# Fitting a nanobody to the helical face of a VapC toxin

A helical surface poses a particular problem for a binder. Its helices use most of their backbone hydrogen-bonding capacity internally, and their hydrocarbon side chains lie among charged and polar ones. A partner has to cover the nonpolar patches without leaving polar groups buried and unpaired. The surface here belongs to a VapC family toxin from a type II toxin-antitoxin system of Bacteroidota, and the binder is a nanobody.

Target sequence: MNGIDLQAFCDTNIAIYLLSGDEHLAELLQGMDTKLSFITELELLSKPNITPGETVKTKAFINQCTVVDISPAIKKKVIEIRLKMKIKLPDAIIAASAITLGLPIITADKQFEKIPGLSAIIVNR

Starting nanobody: EVQLQASGGGFVQPGGSLRLSCAASGAISGIIAMGWFRQAPGKEREFVSAIDTKNGRIHYYADSVKGRFTISRDNSKNTVYLQMNSLRAEDTATYYCAWAVWKPLWSDFDYWGQGTQVTVSS

Backbone model:
Amino acid sequence: MNGIDLQAFCDTNIAIYLLSGDEHLAELLQGMDTKLSFITELELLSKPNITPGETVKTKAFINQCTVVDISPAIKKKVIEIRLKMKIKLPDAIIAASAITLGLPIITADKQFEKIPGLSAIIVNR
Amino acid sequence: EVQLQASGGGFVQPGGSLRLSCAASGAISGIIAMGWFRQAPGKEREFVSAIDTKNGRIHYYADSVKGRFTISRDNSKNTVYLQMNSLRAEDTATYYCAWAVWKPLWSDFDYWGQGTQVTVSS
Repeated sequence: MNGIDLQAFCDTNIAIYLLSGDEHLAELLQGMDTKLSFITELELLSKPNITPGETVKTKAFINQCTVVDISPAIKKKVIEIRLKMKIKLPDAIIAASAITLGLPIITADKQFEKIPGLSAIIVNR
Repeated sequence: EVQLQASGGGFVQPGGSLRLSCAASGAISGIIAMGWFRQAPGKEREFVSAIDTKNGRIHYYADSVKGRFTISRDNSKNTVYLQMNSLRAEDTATYYCAWAVWKPLWSDFDYWGQGTQVTVSS
């Protein structure tokens, strides 16, 4: 743990890749303060047929991260993004959260590179 | 590699108590939860209890053990305990300690100890 200012958002798919044992992604995120949108928290915990063990492990993972809730500033940014480009609401909320906090997003989805004001770190799985 | 050593099992009468312990050795990083599972003969392994590693404030319990079992951790000894009170015949099982790491999440816990037998005689 470097204990310094390395902070980044992960979208839901990156969280899933970590959970699937991707060693390269785990190395990238080692020592970072990982931010998750509340949307990601909901998506991770609402997997169909999730077992109690999986639930506990998922909650423990989320507890190691910082969950960012919705805010008026984030709502305003979501509206701005969706007026300018075609993007699904969950992805817009994640992007808006990262922009509002001034943090990069780690993602495999290249659409995030097209979002004004967002620094995207594109990872290839 | 993490090695887990579980102990504290035994025979007990209904209503009795046992305390299980699980100690880990080896280099350990990325651990996010420590806990207990159990398996009775002819049944699937089931979750019992777990504690998170972020200062140990969050405890998880299966509904069947809430109010009777208490999980705790000794950070200085890297050890987790399961205090089992008011034991019943249906608690008879092999108890496994297990630790979860940051990956993979939608899967079982990642490291498993050898089981310790708990037998509650009727």

All structures and binding outcomes here are computational predictions, and none has been measured. Residues are numbered sequentially along each chain, without an antibody numbering scheme.

In the starting model, the nanobody's third binding loop, CDR3, makes most of the contacts, reaching from the target's Leu19 and Leu44 to its Lys57 and Phe61. CDR1, CDR2 and the framework meet the target between Pro52 and Gln64. Each round alters the current lead, the best design so far, and is judged against it.

## Round 1: position 58

Changing isoleucine 58 to arginine in CDR2 leaves predicted binding about the same. The isoleucine only grazes the target's Asn63, and the longer, charged arginine does no more. Elsewhere, the binder's Asp52 gains contact with target Ala60, while its Lys54 loses a hydrogen bond to the Asn63 backbone. Position 58 seems too peripheral for this swap to matter, and the starting design remains the current lead.

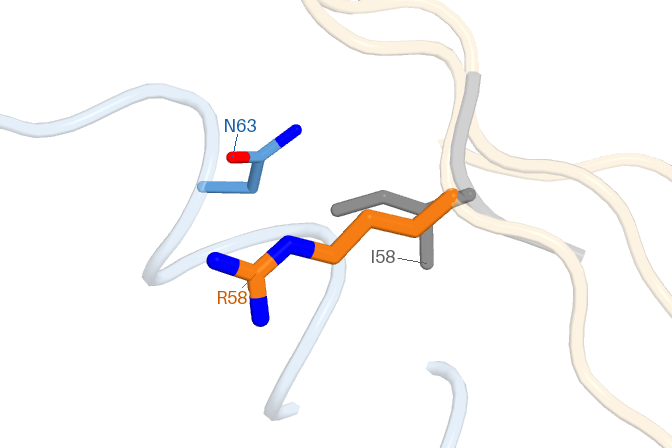
Isoleucine 58 to arginine beside target Asn63, with the old side chain gray, the new one orange and the target blue. Each close-up shows one of several predicted models, with close polar atoms joined by dashes; only those that persist from model to model count as bonds in the text.

## Round 2: positions 105 and 107

Leucine 105 to glycine and serine 107 to lysine, both in CDR3, together make little difference to the prediction. Glycine keeps the backbone hydrogen bond with target Leu19 but gives up the leucine's packing against Leu19, Lys57, Thr58 and Phe61. Lysine, like serine, only brushes the target's Glu54 and Lys57. The binder's Trp102 gains contact with target Gln64, and its Trp106 loses a hydrogen bond to the target's Leu44 backbone. The contacts do not explain why shedding so much packing costs so little. Neither change is kept.

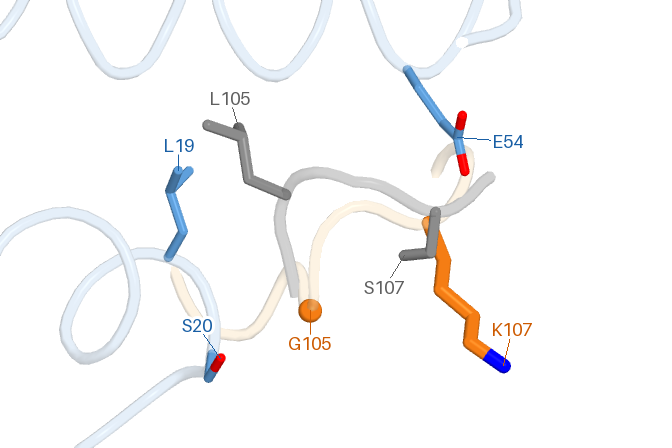
Leucine 105 to glycine and serine 107 to lysine near target Leu19, Ser20 and Glu54, with the old binder laid onto the new pose.

## Round 3: position 32

Isoleucine 32 to aspartate, in CDR1, is predicted to weaken binding greatly. The isoleucine nestles among the target's Lys57, Ala60, Phe61 and Gln64, whereas the variant cannot be placed reliably on the target. A carboxylate would probably have to shed water against a largely nonpolar patch, a cost the nearby lysine apparently cannot repay. Ile32 stays.

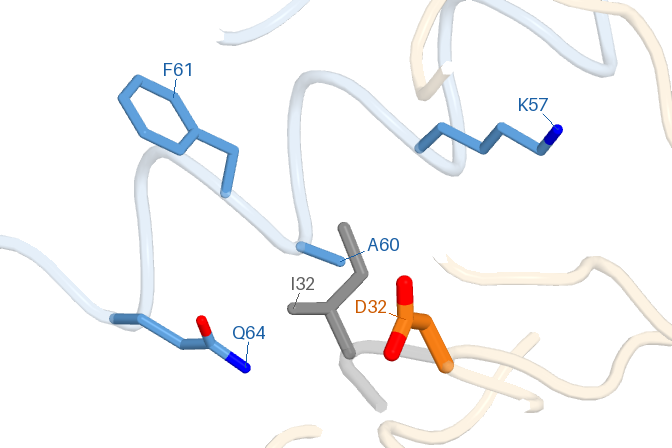
Isoleucine 32 to aspartate among target Lys57, Ala60, Phe61 and Gln64.

## Round 4: position 109

With phenylalanine 109 to histidine, the design comes out behind in the prediction. This CDR3 phenylalanine rests against target Val56, and the histidine variant has no dependable modelled arrangement. A smaller, more polar ring is plausibly a poorer partner for valine's hydrocarbon side chain. The current lead keeps Phe109.

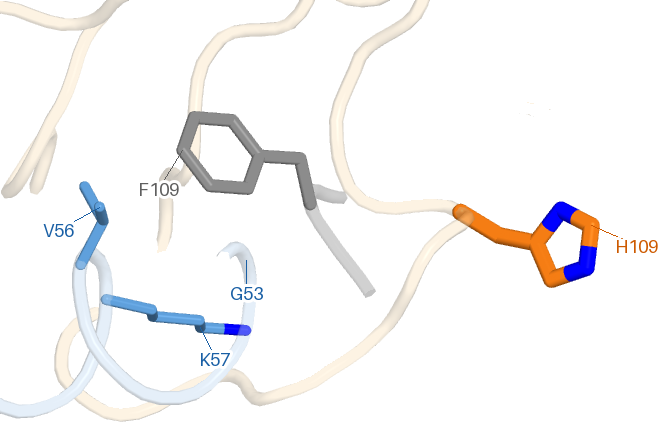
Phenylalanine 109 to histidine near target Gly53, Val56 and Lys57, with the variant laid onto the earlier pose.

## Round 5: positions 52 and 100

Aspartate 52 to alanine in CDR2, combined with alanine 100 to methionine in CDR3, falls far behind in the prediction. Asp52 makes only glancing contact with target Asn63, while Ala100 sits against target Lys57. The variant's placement is uncertain. Methionine may crowd the lysine, but the loss of the aspartate could also be responsible. Both changes are dropped.

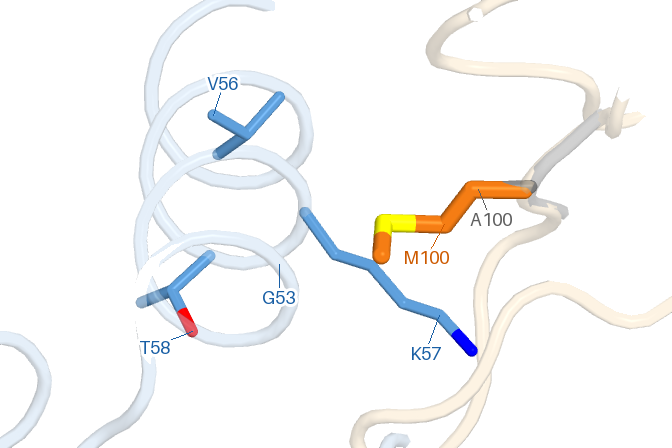
Alanine 100 to methionine near target Gly53, Val56, Lys57 and Thr58, with the variant laid onto the earlier pose.

## Round 6: position 104

Proline 104 to aspartate, in CDR3, is predicted to strengthen binding. The proline touches target Ser20 and hydrogen-bonds through its backbone to Lys57. The aspartate instead forms a backbone-to-backbone hydrogen bond with target Leu19, and the binder's neighboring Lys103 takes up a backbone bond to Lys57.

Proline restricts the chain and has no amide hydrogen to donate, so the benefit may come from freeing the backbone more than from adding a charge. The Asp104 design becomes the current lead.

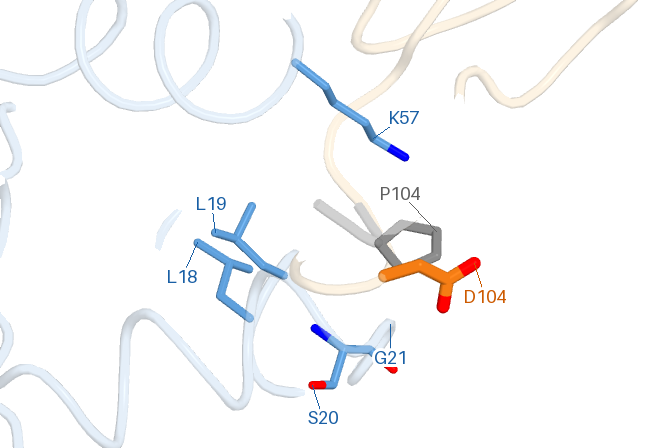
Proline 104 to aspartate beside target Leu18, Leu19, Ser20, Gly21 and Lys57.

## Round 7: positions 107 and 109

The design carrying serine 107 to tyrosine and phenylalanine 109 to tryptophan is predicted to bind much more weakly. In the current lead, Ser107 hydrogen-bonds to target Lys57, and Phe109 covers target Gly53 and Val56. With both side chains enlarged, no convincing complex emerges. Crowding is a reasonable guess, although it cannot be pinned on either ring. The pair is set aside.

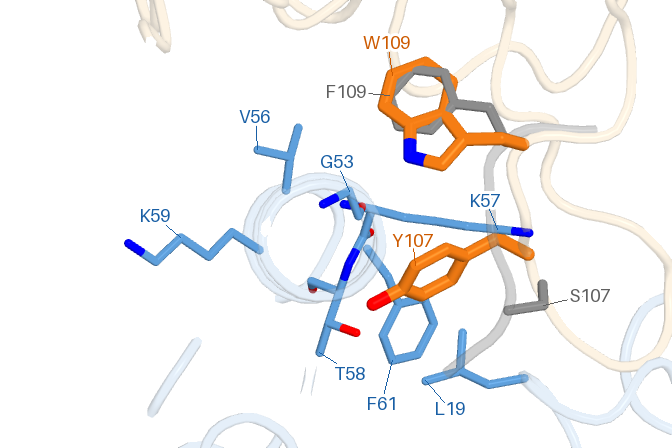
Serine 107 to tyrosine and phenylalanine 109 to tryptophan near target Leu19, Gly53, Val56, Lys57 and Phe61, with the variant laid onto the earlier pose.

## Round 8: position 109

Phenylalanine 109 to tyrosine, made alone, comes out far behind in the prediction. Only a hydroxyl is added to the ring that meets target Gly53 and Val56, yet the binder's placement becomes unreliable. Together with the histidine and tryptophan variants, this suggests a snug, nonpolar space that tolerates neither polar atoms nor extra bulk. Phe109 is retained.

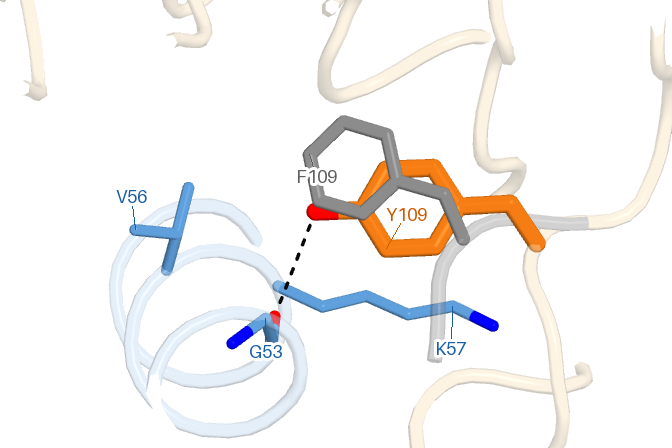
Phenylalanine 109 to tyrosine beside target Gly53, Val56 and Lys57.

## Round 9: positions 102 and 105

Tryptophan 102 to tyrosine and leucine 105 to tyrosine, both in CDR3, are together predicted to strengthen binding greatly. Where the tryptophan touches target Gln64, Tyr102 hydrogen-bonds to it and lies against Leu19 and Phe61. Where the leucine meets just target Leu19, Tyr105 reaches Ile16, Leu19, Leu44 and Lys47. Its hydroxyl bonds to the Leu44 backbone, and its own backbone bonds to Lys47.

The backbone bond with Leu19 lost at position 105 appears at the binder's Lys103, which releases Lys57. Framework Tyr60 gains packing and a hydrogen bond at target Ala60, while Trp106 leaves target Ile16 and Ile32 leaves Gln64. Tyrosine plausibly suits this region because it covers hydrocarbon while offering a polar tip. The credit belongs to the pair, and both changes enter the current lead.

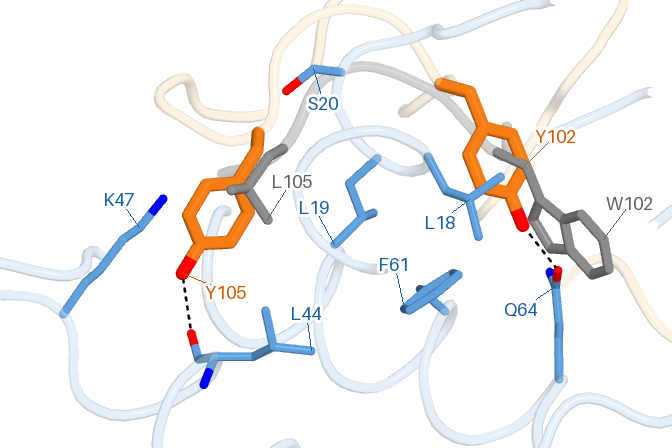
Tryptophan 102 to tyrosine and leucine 105 to tyrosine among target Leu18, Leu19, Ser20, Leu44, Lys47, Phe61 and Gln64.

## Round 10: positions 105 and 107

Predicted binding weakens sharply with tyrosine 105 to histidine and serine 107 to proline. Histidine loses the tyrosine's contacts with target Ile16, Leu19, Leu44 and Lys47, making only a backbone hydrogen bond to Lys57. Proline touches target Glu54 but lacks the serine's backbone bond to Lys57. Contacts also shift outside the loop, where the binder's Tyr60 lets go of target Ala60. The shorter ring, the stiffer backbone or both may be at fault, and neither change is carried forward.

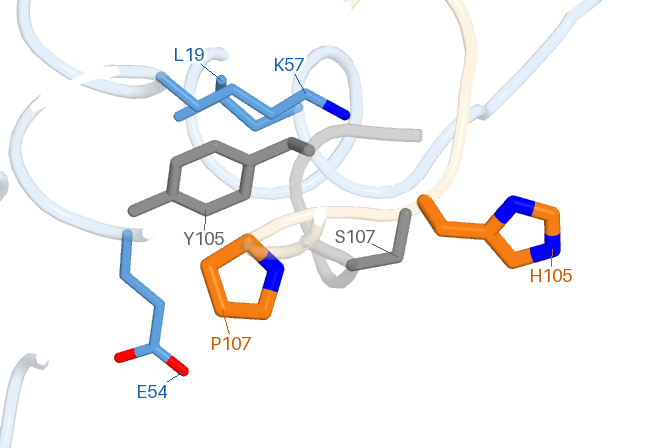
Tyrosine 105 to histidine and serine 107 to proline near target Leu19, Glu54 and Lys57, with the old binder laid onto the new pose.

## Round 11: position 108

Aspartate 108 to isoleucine, in CDR3, puts the design far behind in the prediction. The aspartate hydrogen-bonds to target Thr51, fits against Gly53 and Glu54, and bonds through its backbone to Lys57. The variant yields no trustworthy complex. Isoleucine cannot replace the side-chain hydrogen bond, and its branched shape may fit poorly here. Asp108 remains.

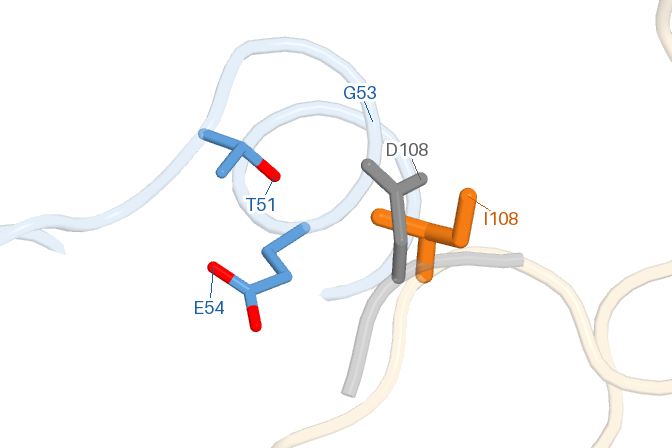
Aspartate 108 to isoleucine beside target Thr51, Gly53 and Glu54.

## Round 12: positions 102 and 105

After tyrosine 102 to leucine and tyrosine 105 to leucine, the nanobody is predicted to bind more weakly. Leu102 keeps contact with target Phe61 but loses Leu19 and the hydrogen bond to Gln64. Leu105 settles against target Leu19, Lys57 and Phe61, much as in the starting design. It recovers its backbone bond with Leu19 but abandons Ile16, Leu44 and Lys47. Hydrocarbon alone seems unable to match the reach and hydrogen bonding of the tyrosine pair, which stays in the current lead.

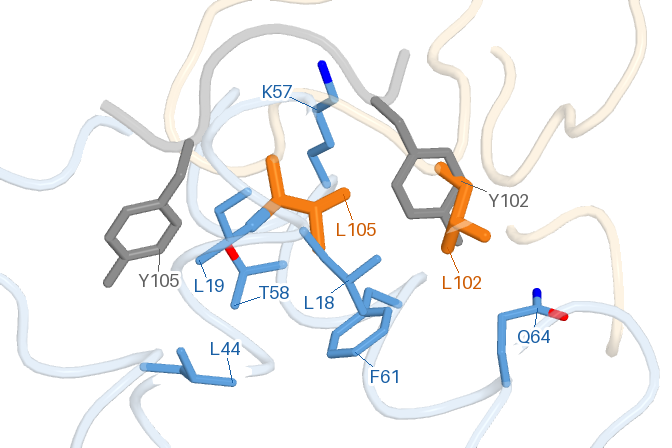
Tyrosine 102 to leucine and tyrosine 105 to leucine among target Leu18, Leu19, Leu44, Lys57, Thr58, Phe61 and Gln64.

## Round 13: positions 101 and 106

Valine 101 to glycine with tryptophan 106 to tyrosine, both in CDR3, comes out ahead in the prediction. Valine and glycine alike are at the fringe of the interface, near target Lys57. At position 106, the tryptophan's contact with target Lys47 gives way to tyrosine's contact with Ile16.

The binder's Tyr102 gains a backbone-to-backbone hydrogen bond with target Gly21, and its Lys54 bonds to the Asn63 backbone. Meanwhile, Ile32 trades target Lys57 for Gln64, and Tyr60 loses its hold on Ala60. A more flexible backbone and a smaller ring may let the loop settle better, though their effects cannot be separated. This design becomes the current lead.

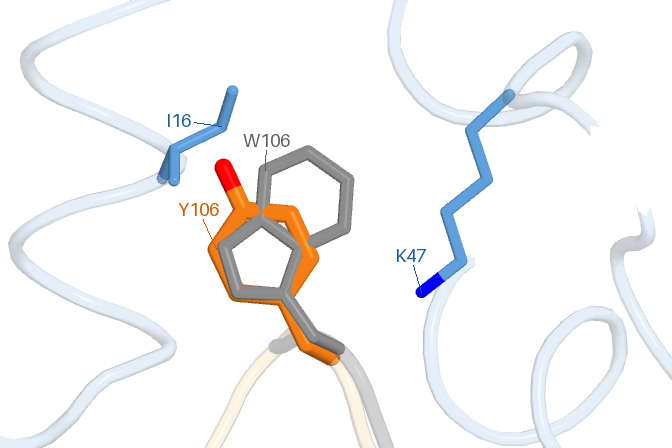
Tryptophan 106 to tyrosine near target Ile16 and Lys47.

## Round 14: positions 100 and 108

Alanine 100 to leucine and aspartate 108 to glutamate are jointly predicted to weaken binding greatly. In the current lead, Ala100 adjoins target Lys57, and Asp108 engages target Thr51, Gly53 and Lys57. The variant's binding geometry is unresolved. Glutamate preserves the charge but extends it farther, while leucine adds bulk, as methionine does in round 5. Either could disturb a close fit around Lys57, and neither is adopted.

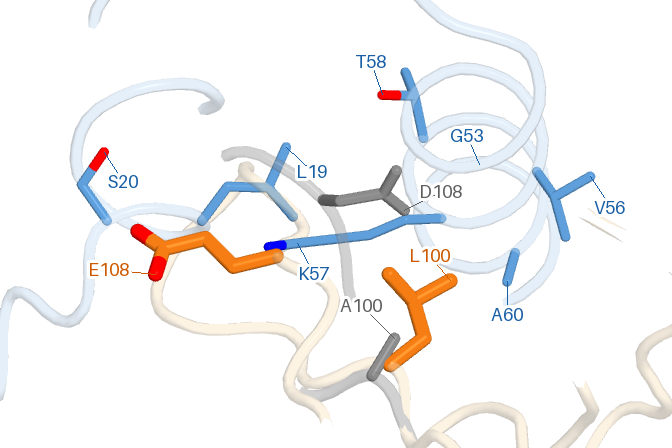
Alanine 100 to leucine and aspartate 108 to glutamate near target Leu19, Ser20, Gly53, Val56, Lys57, Thr58 and Ala60, with the variant laid onto the earlier pose.

## Round 15: position 53

Threonine 53 to alanine, in CDR2, leaves the prediction essentially level. The threonine only skims target Gln64, and alanine makes no consistent contact. The binder's Lys54 loses its backbone-directed hydrogen bond to target Asn63, and Ile58 loses contact with that residue too. This edge of the interface appears to contribute little, and the current lead keeps Thr53.

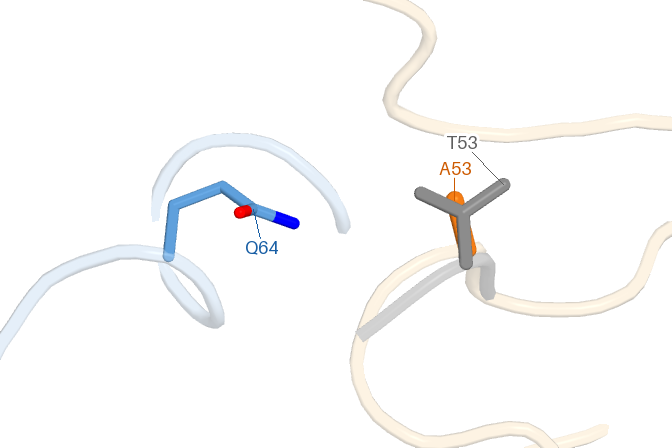
Threonine 53 to alanine near target Gln64.

## The resulting design

The best design overall is the one from round 13. It differs from the start by Gly101, Tyr102, Asp104, Tyr105 and Tyr106, all in CDR3. It is predicted to bind much more tightly than the starting nanobody, and its interface is modelled with confidence.

Final nanobody: EVQLQASGGGFVQPGGSLRLSCAASGAISGIIAMGWFRQAPGKEREFVSAIDTKNGRIHYYADSVKGRFTISRDNSKNTVYLQMNSLRAEDTATYYCAWAGYKDYYSDFDYWGQGTQVTVSS

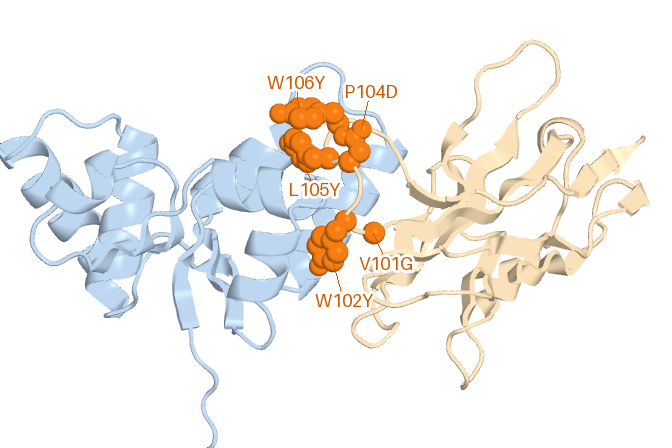
The whole final complex, with the target pale blue, the binder pale orange and the side chains that differ from the start as orange spheres.

## What the target asks of a binder

Around the target's Leu19, the predictions favor aromatic side chains on an adaptable backbone. The binder's Tyr102 covers target Leu18, Leu19 and Phe61, while Tyr105 spans Ile16, Leu19, Leu44 and Lys47 and hydrogen-bonds to the Leu44 backbone. These tyrosines are supported as a pair, as are Gly101 and Tyr106. Aspartate is favored over proline at 104, within a stretch that pairs its backbone with target Leu19 and Gly21.

Around the target's Lys57, the predictions favor preserving a close fit. The binder's Ile32 and Phe109 supply nonpolar surfaces, and Asp108 offers a short polar side chain to target Thr51. Ala100 rests against the lysine, the backbones of Asp104, Ser107 and Asp108 hydrogen-bond to it, and Asp110 forms a salt bridge with it. That salt bridge and the framework contacts of Phe37, Phe47 and Tyr60 are untested by substitution.

The predictions argue against a carboxylate at binder position 32, a more polar or larger ring at 109, and a branched hydrocarbon at 108. Extra bulk at 100, glutamate at 108, and tyrosine or proline at 107 are also suspect, although each appears only alongside another change. At the peripheral positions 53 and 58, the substitutions tried offer no predicted advantage.